Editing a nanobody against a Devosiaceae cupin

A phenylalanine on a strand of the target, a cupin from Devosiaceae, sits among hydrophobic side chains of the starting nanobody. Nothing here was measured: structures and binding effects alike are model predictions.

Target sequence: MQVNVFISPPEHNGSPTQVLVLPAGPEASIPKHLQHIDWRYFATTVAGDSVIGADKGEVEVALASQGYLVT

Starting binder: QVQLVESGGGLVQAGDSLRLSCAASGRTISDYTMGWFRQALGKEREFVAVIFPGDDFTYYTDSVKGRFTISRDNAKNTVYLQMNSLKPEDTAVYYCARNRPPNSYGQAIRGNGFYWGQGTQVTVSS

Modelled complex:
């Protein structure tokens, strides 16, 4: 499964780096409630890519159930 | 049209350091996300490090954190990967990559999400 991966720098001291995973393709967009975050496009890759920090099964379940994953 | 040329690879012993360089031509790199990836024999290409434009935010795969440092010199149009405490597991062809600025809204990623260089071989013997 191909996915688009975005990374957000910490907004302030102590904030964690966040990773956003979306289904690959032109129809997938950043969910509206997340659009205020400074998401930086990292790459289009596979759902099991180590950059994501979650295993392939977790990614696939989240994308099927809610259309995105934040880790 | 950008061209990326990696250099600095070679054969070293475990514990050694190497600095890889990626010279870009045709276009400046200052507004682009730049990264390093690697591909070991028989494996898929994997992410190593990325540096984002503007504030030079950096992010690394876990296996290299604390050992590798990505940096850029916009005046020389060059990206570096300083690799310290090298291990046999780091043996791979290392690729420099240029990306476009991220699309914050998840719009279609236009065909060339990355431009890749031709790679430089790093071999770490035990």
């Amino acid at each position: 499964m191909q996915v688009n991966v975005f990374i957000s720098p910490p907004e302030h001291n102590g904030s964690p780096t966040q990773v956003l995973v979306l289904p690959a393709g032109p129809e997938a967009s950043i969910p509206k409630h997340l659009q205020h975050i400074d998401w930086r496009y990292f790459a289009t890759t596979v759902a099991g890519d180590s950059v994501i920090g979650a295993d392939k099964g977790e990614v696939e379940v989240a994308l099927a159930s809610q259309g995105y994953l934040v880790t | 049209q950008v061209q990326l040329v990696e250099s600095g690879g070679g054969l070293v012993q475990a514990g050694d350091s190497l600095r890889l360089s990626c010279a870009a031509s045709g276009r400046t790199i200052s507004d682009y996300t730049m990264g390093w990836f690697r591909q070991a024999l028989g494996k898929e290409r994997e992410f190593v490090a990325v540096i984002f434009p503007g504030d030079d935010f950096t992010y690394y795969t876990d296996s290299v954190k604390g050992r590798f440092t990505i940096s850029r010199d916009n005046a020389k149009n060059t990206v570096y990967l300083q690799m310290n405490s090298l291990k046999p597991e780091d043996t791979a062809v290392y690729y420099c990559a240029r990306n476009r600025p991220p699309n914050s809204y998840g719009q279609a990623i236009r065909g060339n999400g990355f431009y890749w260089g031709q790679g430089t071989q790093v071999t770490v013997s035990s």

Numbering is sequential along each chain, not by an antibody scheme. That phenylalanine, Phe42, meets the binder's framework (Phe37, Phe47), CDR2 and CDR3. Each mutant is compared with the parent sequence, the best design so far. Edited residues always belong to the binder, and the residues they touch to the target.

The first mutant combines Tyr59Leu in CDR2 with Pro102Asp in CDR3. Tyr59 packs against Ile7, Thr17 and Val51, and Pro102 against Tyr41. Is it expected to keep, gain or lose binding?

Result: It is likely to lose binding, and no reliable pose emerges. Shrinking one ring's footprint and replacing another with a charge may both cost packing.

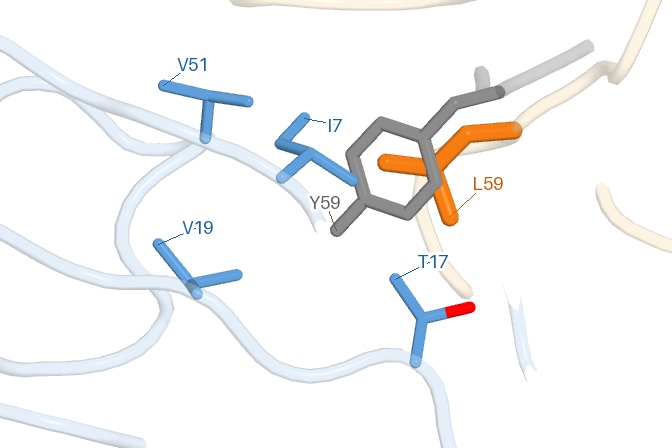
Tyr59Leu, old side chain gray and new orange, with target Ile7, Thr17, Val19 and Val51 in blue. In every panel, a dashed line is a polar contact in that particular model; the text goes by what most predictions agree on, which may be fewer bonds.

In CDR2, Val50 rests on Phe42, Phe52 on Arg40, and Asp55 forms a salt bridge with Arg40. Do Val50Phe, Phe52His and Asp55Gly give the target a stronger partner?

Result: No, a weaker one is predicted, with no trustworthy pose. Glycine cannot form the salt bridge, and phenylalanine may crowd Phe42.

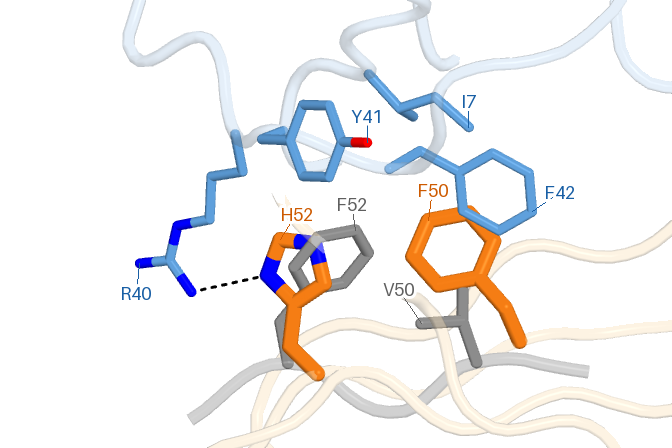
Phe52His and Val50Phe with target Ile7, Arg40, Tyr41 and Phe42.

In CDR3, Gln107 grazes Ala28 and Gly113 has no lasting contact. Would dropping Gln107Pro with Gly113Ser mean missing a better binder?

Result: Yes, predicted binding improves greatly, and this becomes the parent sequence. Pro107 brushes Pro26 through Ser29, and Ser113 brushes Thr44. Binder Phe52 gains packing on Ile7 and Phe42. Such light contacts at the edited positions suggest that the benefit comes from stiffening the loop.

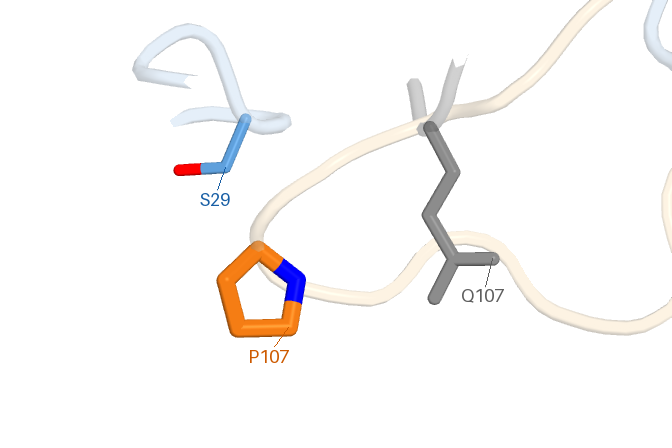
Gln107Pro near target Ser29, the old binder laid onto the new pose.

Asn99 hydrogen-bonds to the Phe42 backbone, Ile109 packs on Phe6, and Phe114 lies against Phe42 and Ala43. With these CDR3 residues changed by Asn99Gln, Ile109Asn and Phe114Tyr, how would affinity compare?

Result: Predicted affinity is comparable, and the parent sequence stays. In a shifted pose, the longer Gln99 bonds to the backbone of both Tyr41 and Phe42, Tyr114 trades packing for a backbone bond, and Asn109 leaves Phe6. Gains and losses may cancel.

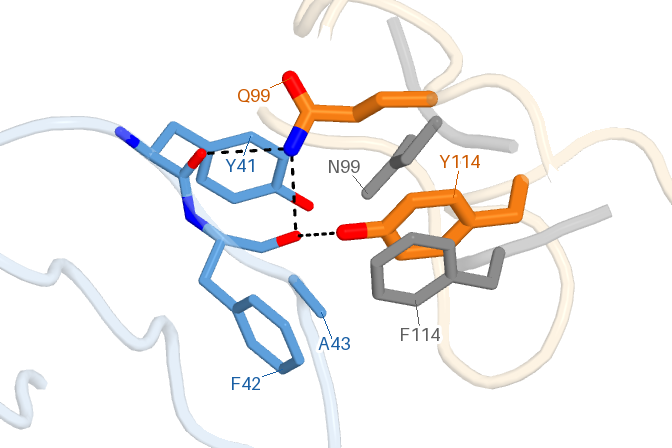
Asn99Gln and Phe114Tyr with target Tyr41, Phe42 and Ala43.

Pro107 skims Pro26 through Ser29, Ile109 packs on Phe6, and Gly111 grazes Tyr41 and Thr44. How does predicted affinity change with Pro107Gly, Ile109Ser and Gly111Glu?

Result: It falls. The pose shifts, Gly107 and Glu111 hold no contact, and Ser109 only brushes Gln2 and Thr44. Binder Arg110 gains a salt bridge to Asp49, apparently too little to offset lost packing and a looser loop.

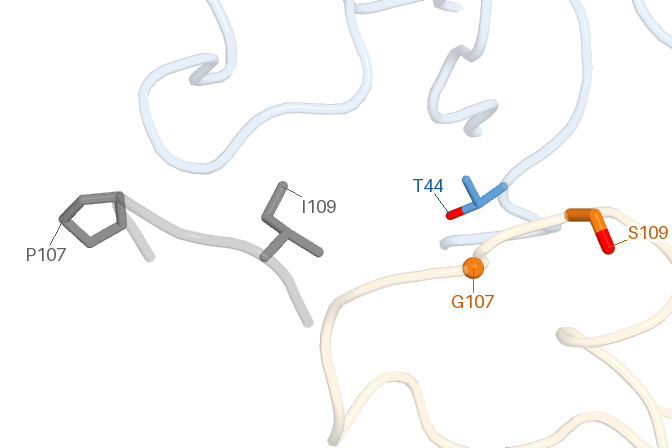
Ile109Ser and Pro107Gly near target Thr44, the old binder laid onto the new pose.

CDR3's Tyr105 packs on Phe6, Ile30, Trp39 and Tyr41 and bonds to the backbone of the latter two. Gly111 grazes Tyr41 and Thr44, and Phe114 covers Phe42 and Ala43. Are Tyr105Phe, Gly111Leu and Phe114Leu tolerated?

Result: No, much predicted affinity is lost. Phe105, lacking the hydroxyl, keeps only Phe6, Leu111 makes glancing contacts, and Leu114 disengages. Losses at both 105 and 114 plausibly contribute.

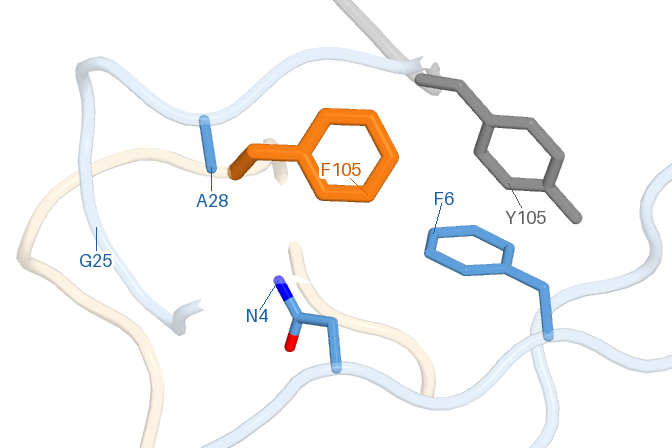
Tyr105Phe with target Asn4, Phe6, Gly25 and Ala28, the old binder laid onto the new pose.

In CDR3, Pro101 brushes Tyr41, while Asn112 hydrogen-bonds through its backbone to Tyr41 and Thr44. Should Pro101Val with Asn112Asp keep, gain or lose binding?

Result: A large loss is likely. Neither new residue holds a contact, and binder Phe37 and Pro102 let go of Phe42 and Tyr41 respectively. Removing the proline may unsettle the loop.

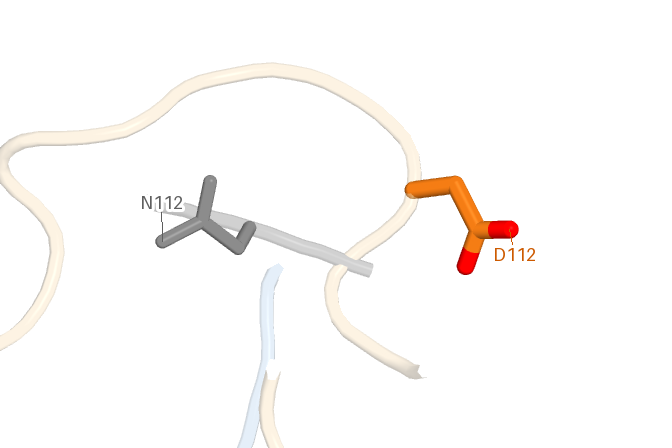
Asn112Asp, the old binder laid onto the new pose, with no target residue near enough to draw.

Asn99 bonds to the Phe42 backbone, Ile109 rests on Phe6, and Asn112 bonds to Tyr41 and Thr44. Do Asn99Gln, Ile109Asn and Asn112Asp make a stronger partner?

Result: Yes, a stronger one is predicted, and it becomes the parent sequence. The pose shifts, with Gln99 bonding to the Tyr41 and Phe42 backbone, Asn109 barely engaged and Asp112 free. Binder Arg110 now pairs backbones with Thr44 and forms a salt bridge to Asp49. CDR3 may fit this strand better, though no single edit can be credited. Asp112 is evidently acceptable in this company.

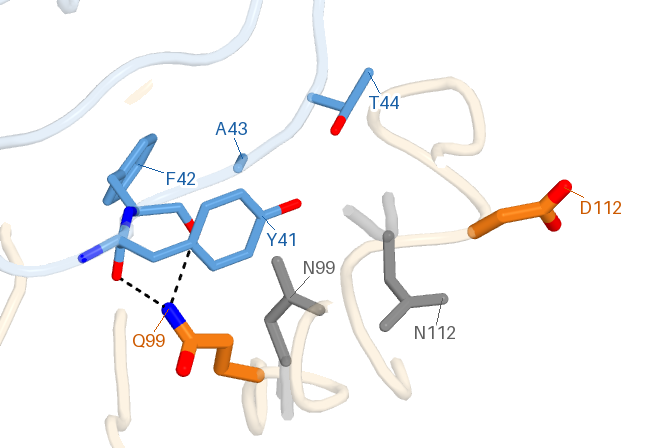
Asn99Gln and Asn112Asp with target Tyr41 through Thr44.

Pro102 sits against Tyr41, and Phe114 against Phe42 and Ala43. Would discarding Pro102Leu with Phe114His mean missing a better binder?

Result: No, predicted binding declines sharply. Leu102 still meets Tyr41, but His114 keeps only Ala43, and binder Arg110 loses its bonds to Thr44 and Asp49. The smaller, more polar ring probably suits Phe42 poorly.

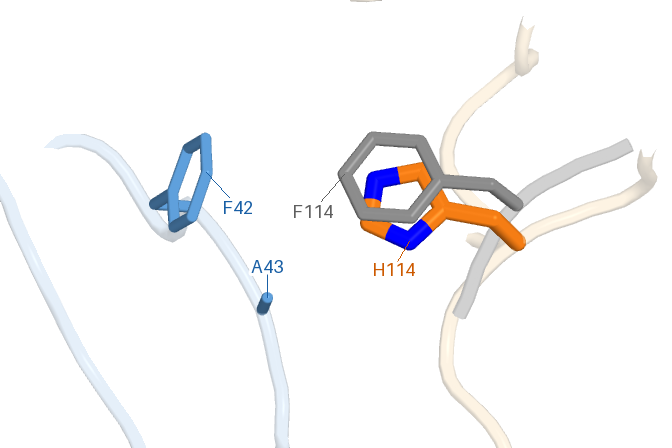
Phe114His with target Phe42 and Ala43.

Pro102 packs on Tyr41, CDR3's Ala108 grazes Gln2 and Thr44, and Ser113 packs on Ala43 and bonds to the Thr44 backbone. How would affinity compare after Pro102Gly, Ala108Tyr and Ser113Asp?

Result: It is predicted to be far lower. Asp113 keeps serine's contacts and adds a bond to Tyr41, while Tyr108 hardly engages. Gly102 loses Tyr41, as does the packing of binder Gln99, suggesting that a new hydrogen bond cannot replace this cover.

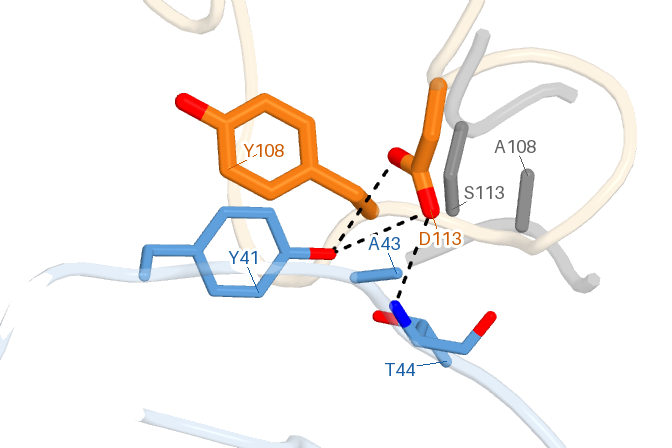
Ser113Asp and Ala108Tyr with target Tyr41, Ala43 and Thr44.

Gln99 packs on Tyr41 and bonds to the Tyr41 and Phe42 backbone. Pro107 grazes Gly25 and Thr44, and Asn109 grazes Gln2 and Thr44. What do Gln99Asn, Pro107Gln and Asn109Asp do to predicted affinity?

Result: It falls steeply. Asn99 reaches only Phe42, Gln107 remains peripheral, Asp109 disengages, and binder Arg110 unpairs from Thr44. Shorter reach and a more flexible loop are plausible causes.

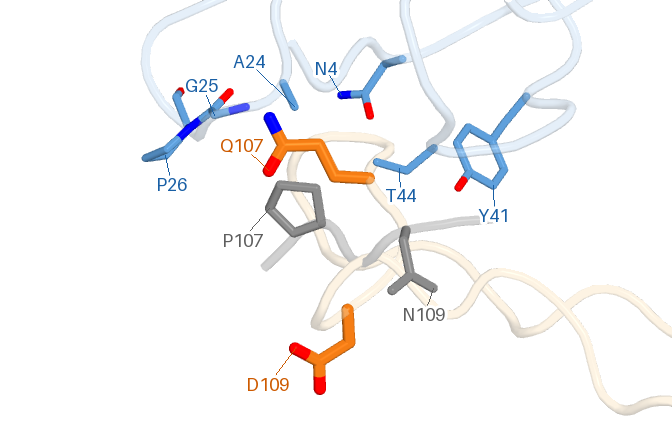
Pro107Gln and Asn109Asp near target Gly25, Pro26 and Thr44, the old binder laid onto the new pose.

CDR3's Arg110 pairs backbones with Thr44, packs on Thr45 and Asp49, and forms a salt bridge with Asp49. Is Arg110Leu tolerated without loss of affinity?

Result: Yes, predicted affinity even improves, giving a new parent sequence. Leu110 retains the Thr44 pairing and Thr45 packing. The salt bridge is thus dispensable, perhaps because leucine covers Thr45 without the cost of desolvating a flexible, charged side chain.

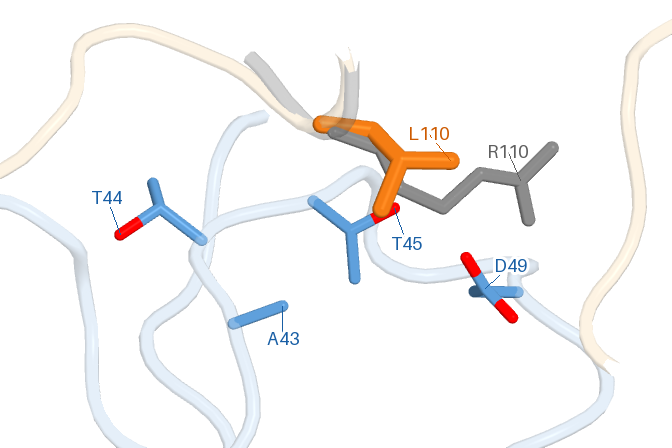
Arg110Leu with target Ala43, Thr44, Thr45 and Asp49.

Pro107 now packs on Tyr41, Asn109 brushes Gln2 and Thr44, and Ser113 engages Ala43 and Thr44. Are Pro107Phe, Asn109Val and Ser113Gly expected to keep, gain or lose binding?

Result: They are likely to lose a great deal. None holds a contact, and binder Leu110 releases Thr44 and Thr45. Pro107 and Ser113 may position the stretch between them.

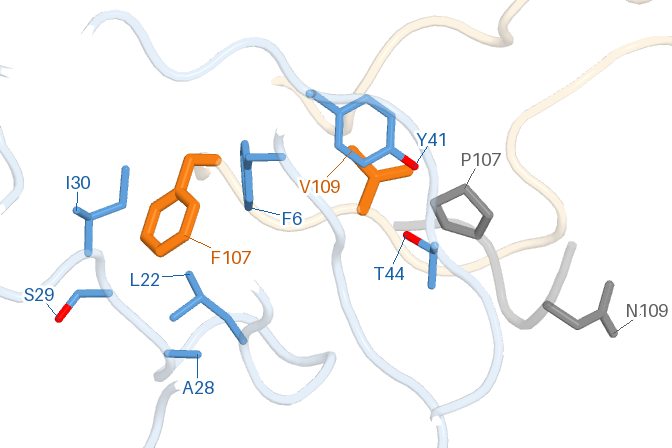
Pro107Phe and Asn109Val near target Phe6, Tyr41 and Thr44, the old binder laid onto the new pose.

Phe52 lies against Ile7 and Arg40, and Leu110 holds Thr44 and Thr45. Do Phe52Lys and Leu110Ile give a stronger partner?

Result: No, a far weaker one is predicted, without a dependable pose. Lysine would put positive charge beside Arg40, and isoleucine's branching might disturb the fit, but the effects cannot be separated.

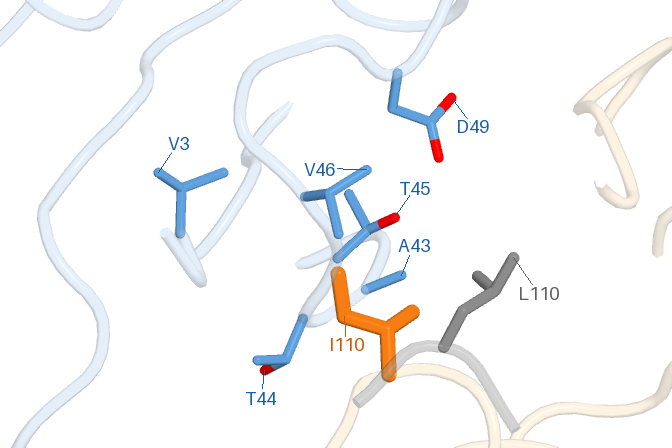
Leu110Ile near target Thr44, Thr45 and Asp49, the mutant laid onto the parent sequence's pose.

Tyr59 packs on Ile7, Thr17, Val19 and Val51 and bonds to the Val51 backbone. CDR3's Arg100 grazes Tyr41, and Phe114 covers Phe42 and Ala43. Would dropping Tyr59Arg, Arg100Gln and Phe114Asp mean missing a better binder?

Result: No, predicted binding declines greatly. Arg59 keeps most packing and adds hydrogen bonds, but Gln100 and Asp114 make no stable contact, and binder Phe37 and Leu110 detach. A carboxylate is probably a poor neighbor for Phe42.

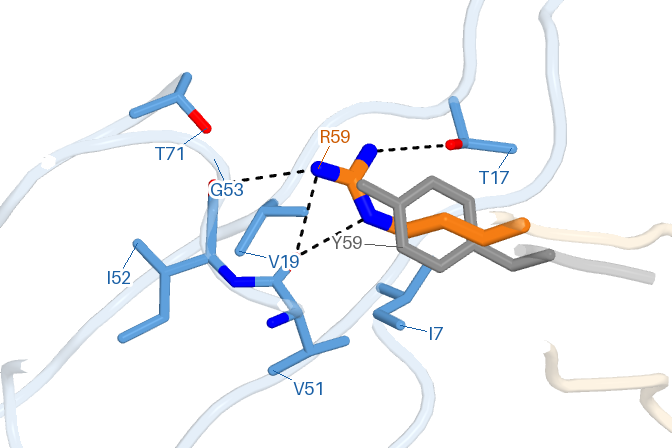
Tyr59Arg with target Ile7, Thr17, Val19, Val51 and Ile52.

Phe114 packs on Phe42 and Ala43. How would a mutant differing only by Phe114Tyr compare?

Result: Predicted affinity is roughly unchanged, and the parent sequence stays. Tyr114 exchanges its packing for a bond to the Phe42 backbone, apparently an even trade.

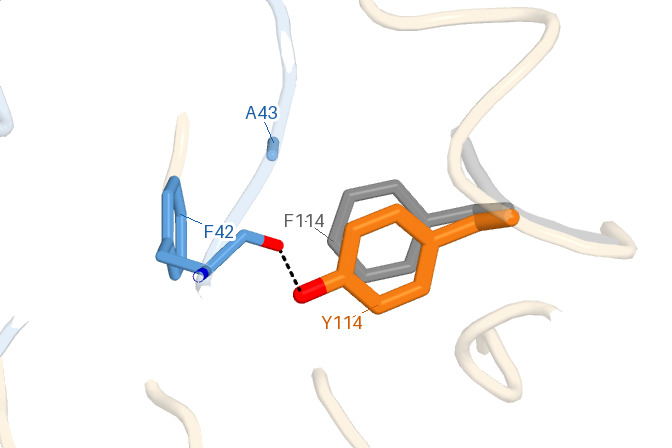
Phe114Tyr with target Phe42 and Ala43.

The best design carries Asn99Gln, Gln107Pro, Ile109Asn, Arg110Leu, Asn112Asp and Gly113Ser. It is predicted to bind far better than the start, with a confidently modelled interface.

Final binder: QVQLVESGGGLVQAGDSLRLSCAASGRTISDYTMGWFRQALGKEREFVAVIFPGDDFTYYTDSVKGRFTISRDNAKNTVYLQMNSLKPEDTAVYYCARQRPPNSYGPANLGDSFYWGQGTQVTVSS

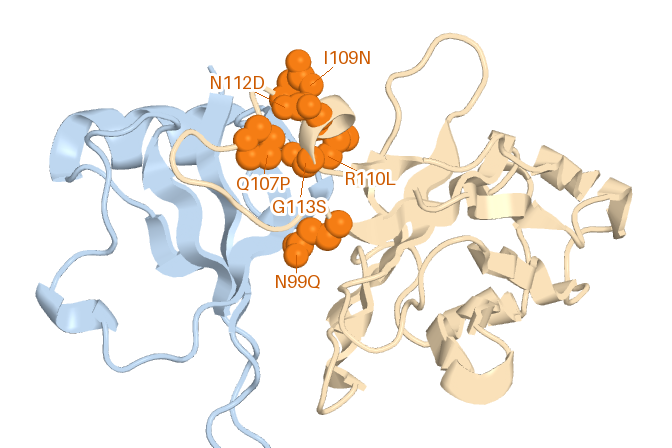
The final complex, target pale blue and binder pale orange, with changed side chains as orange spheres.

The predictions favor a binder that follows the target strand from Arg40 to Thr45. Target Phe42 takes hydrophobic cover from binder Phe37, Phe47, Val50 and Phe114, where tyrosine also serves. Binder Phe52 and Asp55 meet Arg40, while Phe57 and Tyr59 cover the patch around Ile7. In CDR3, the favored set is glutamine at 99 to reach the target backbone, prolines at 102 and 107 against Tyr41, leucine at 110 on Thr45, and serine at 113 beside Ala43 and Thr44.

The predictions disfavor mutants that replace CDR3 prolines, remove Phe52, or put leucine, histidine or aspartate at 114, though all these edits came with others. Extra hydrogen bonds or salt bridges do not by themselves promise better predicted binding.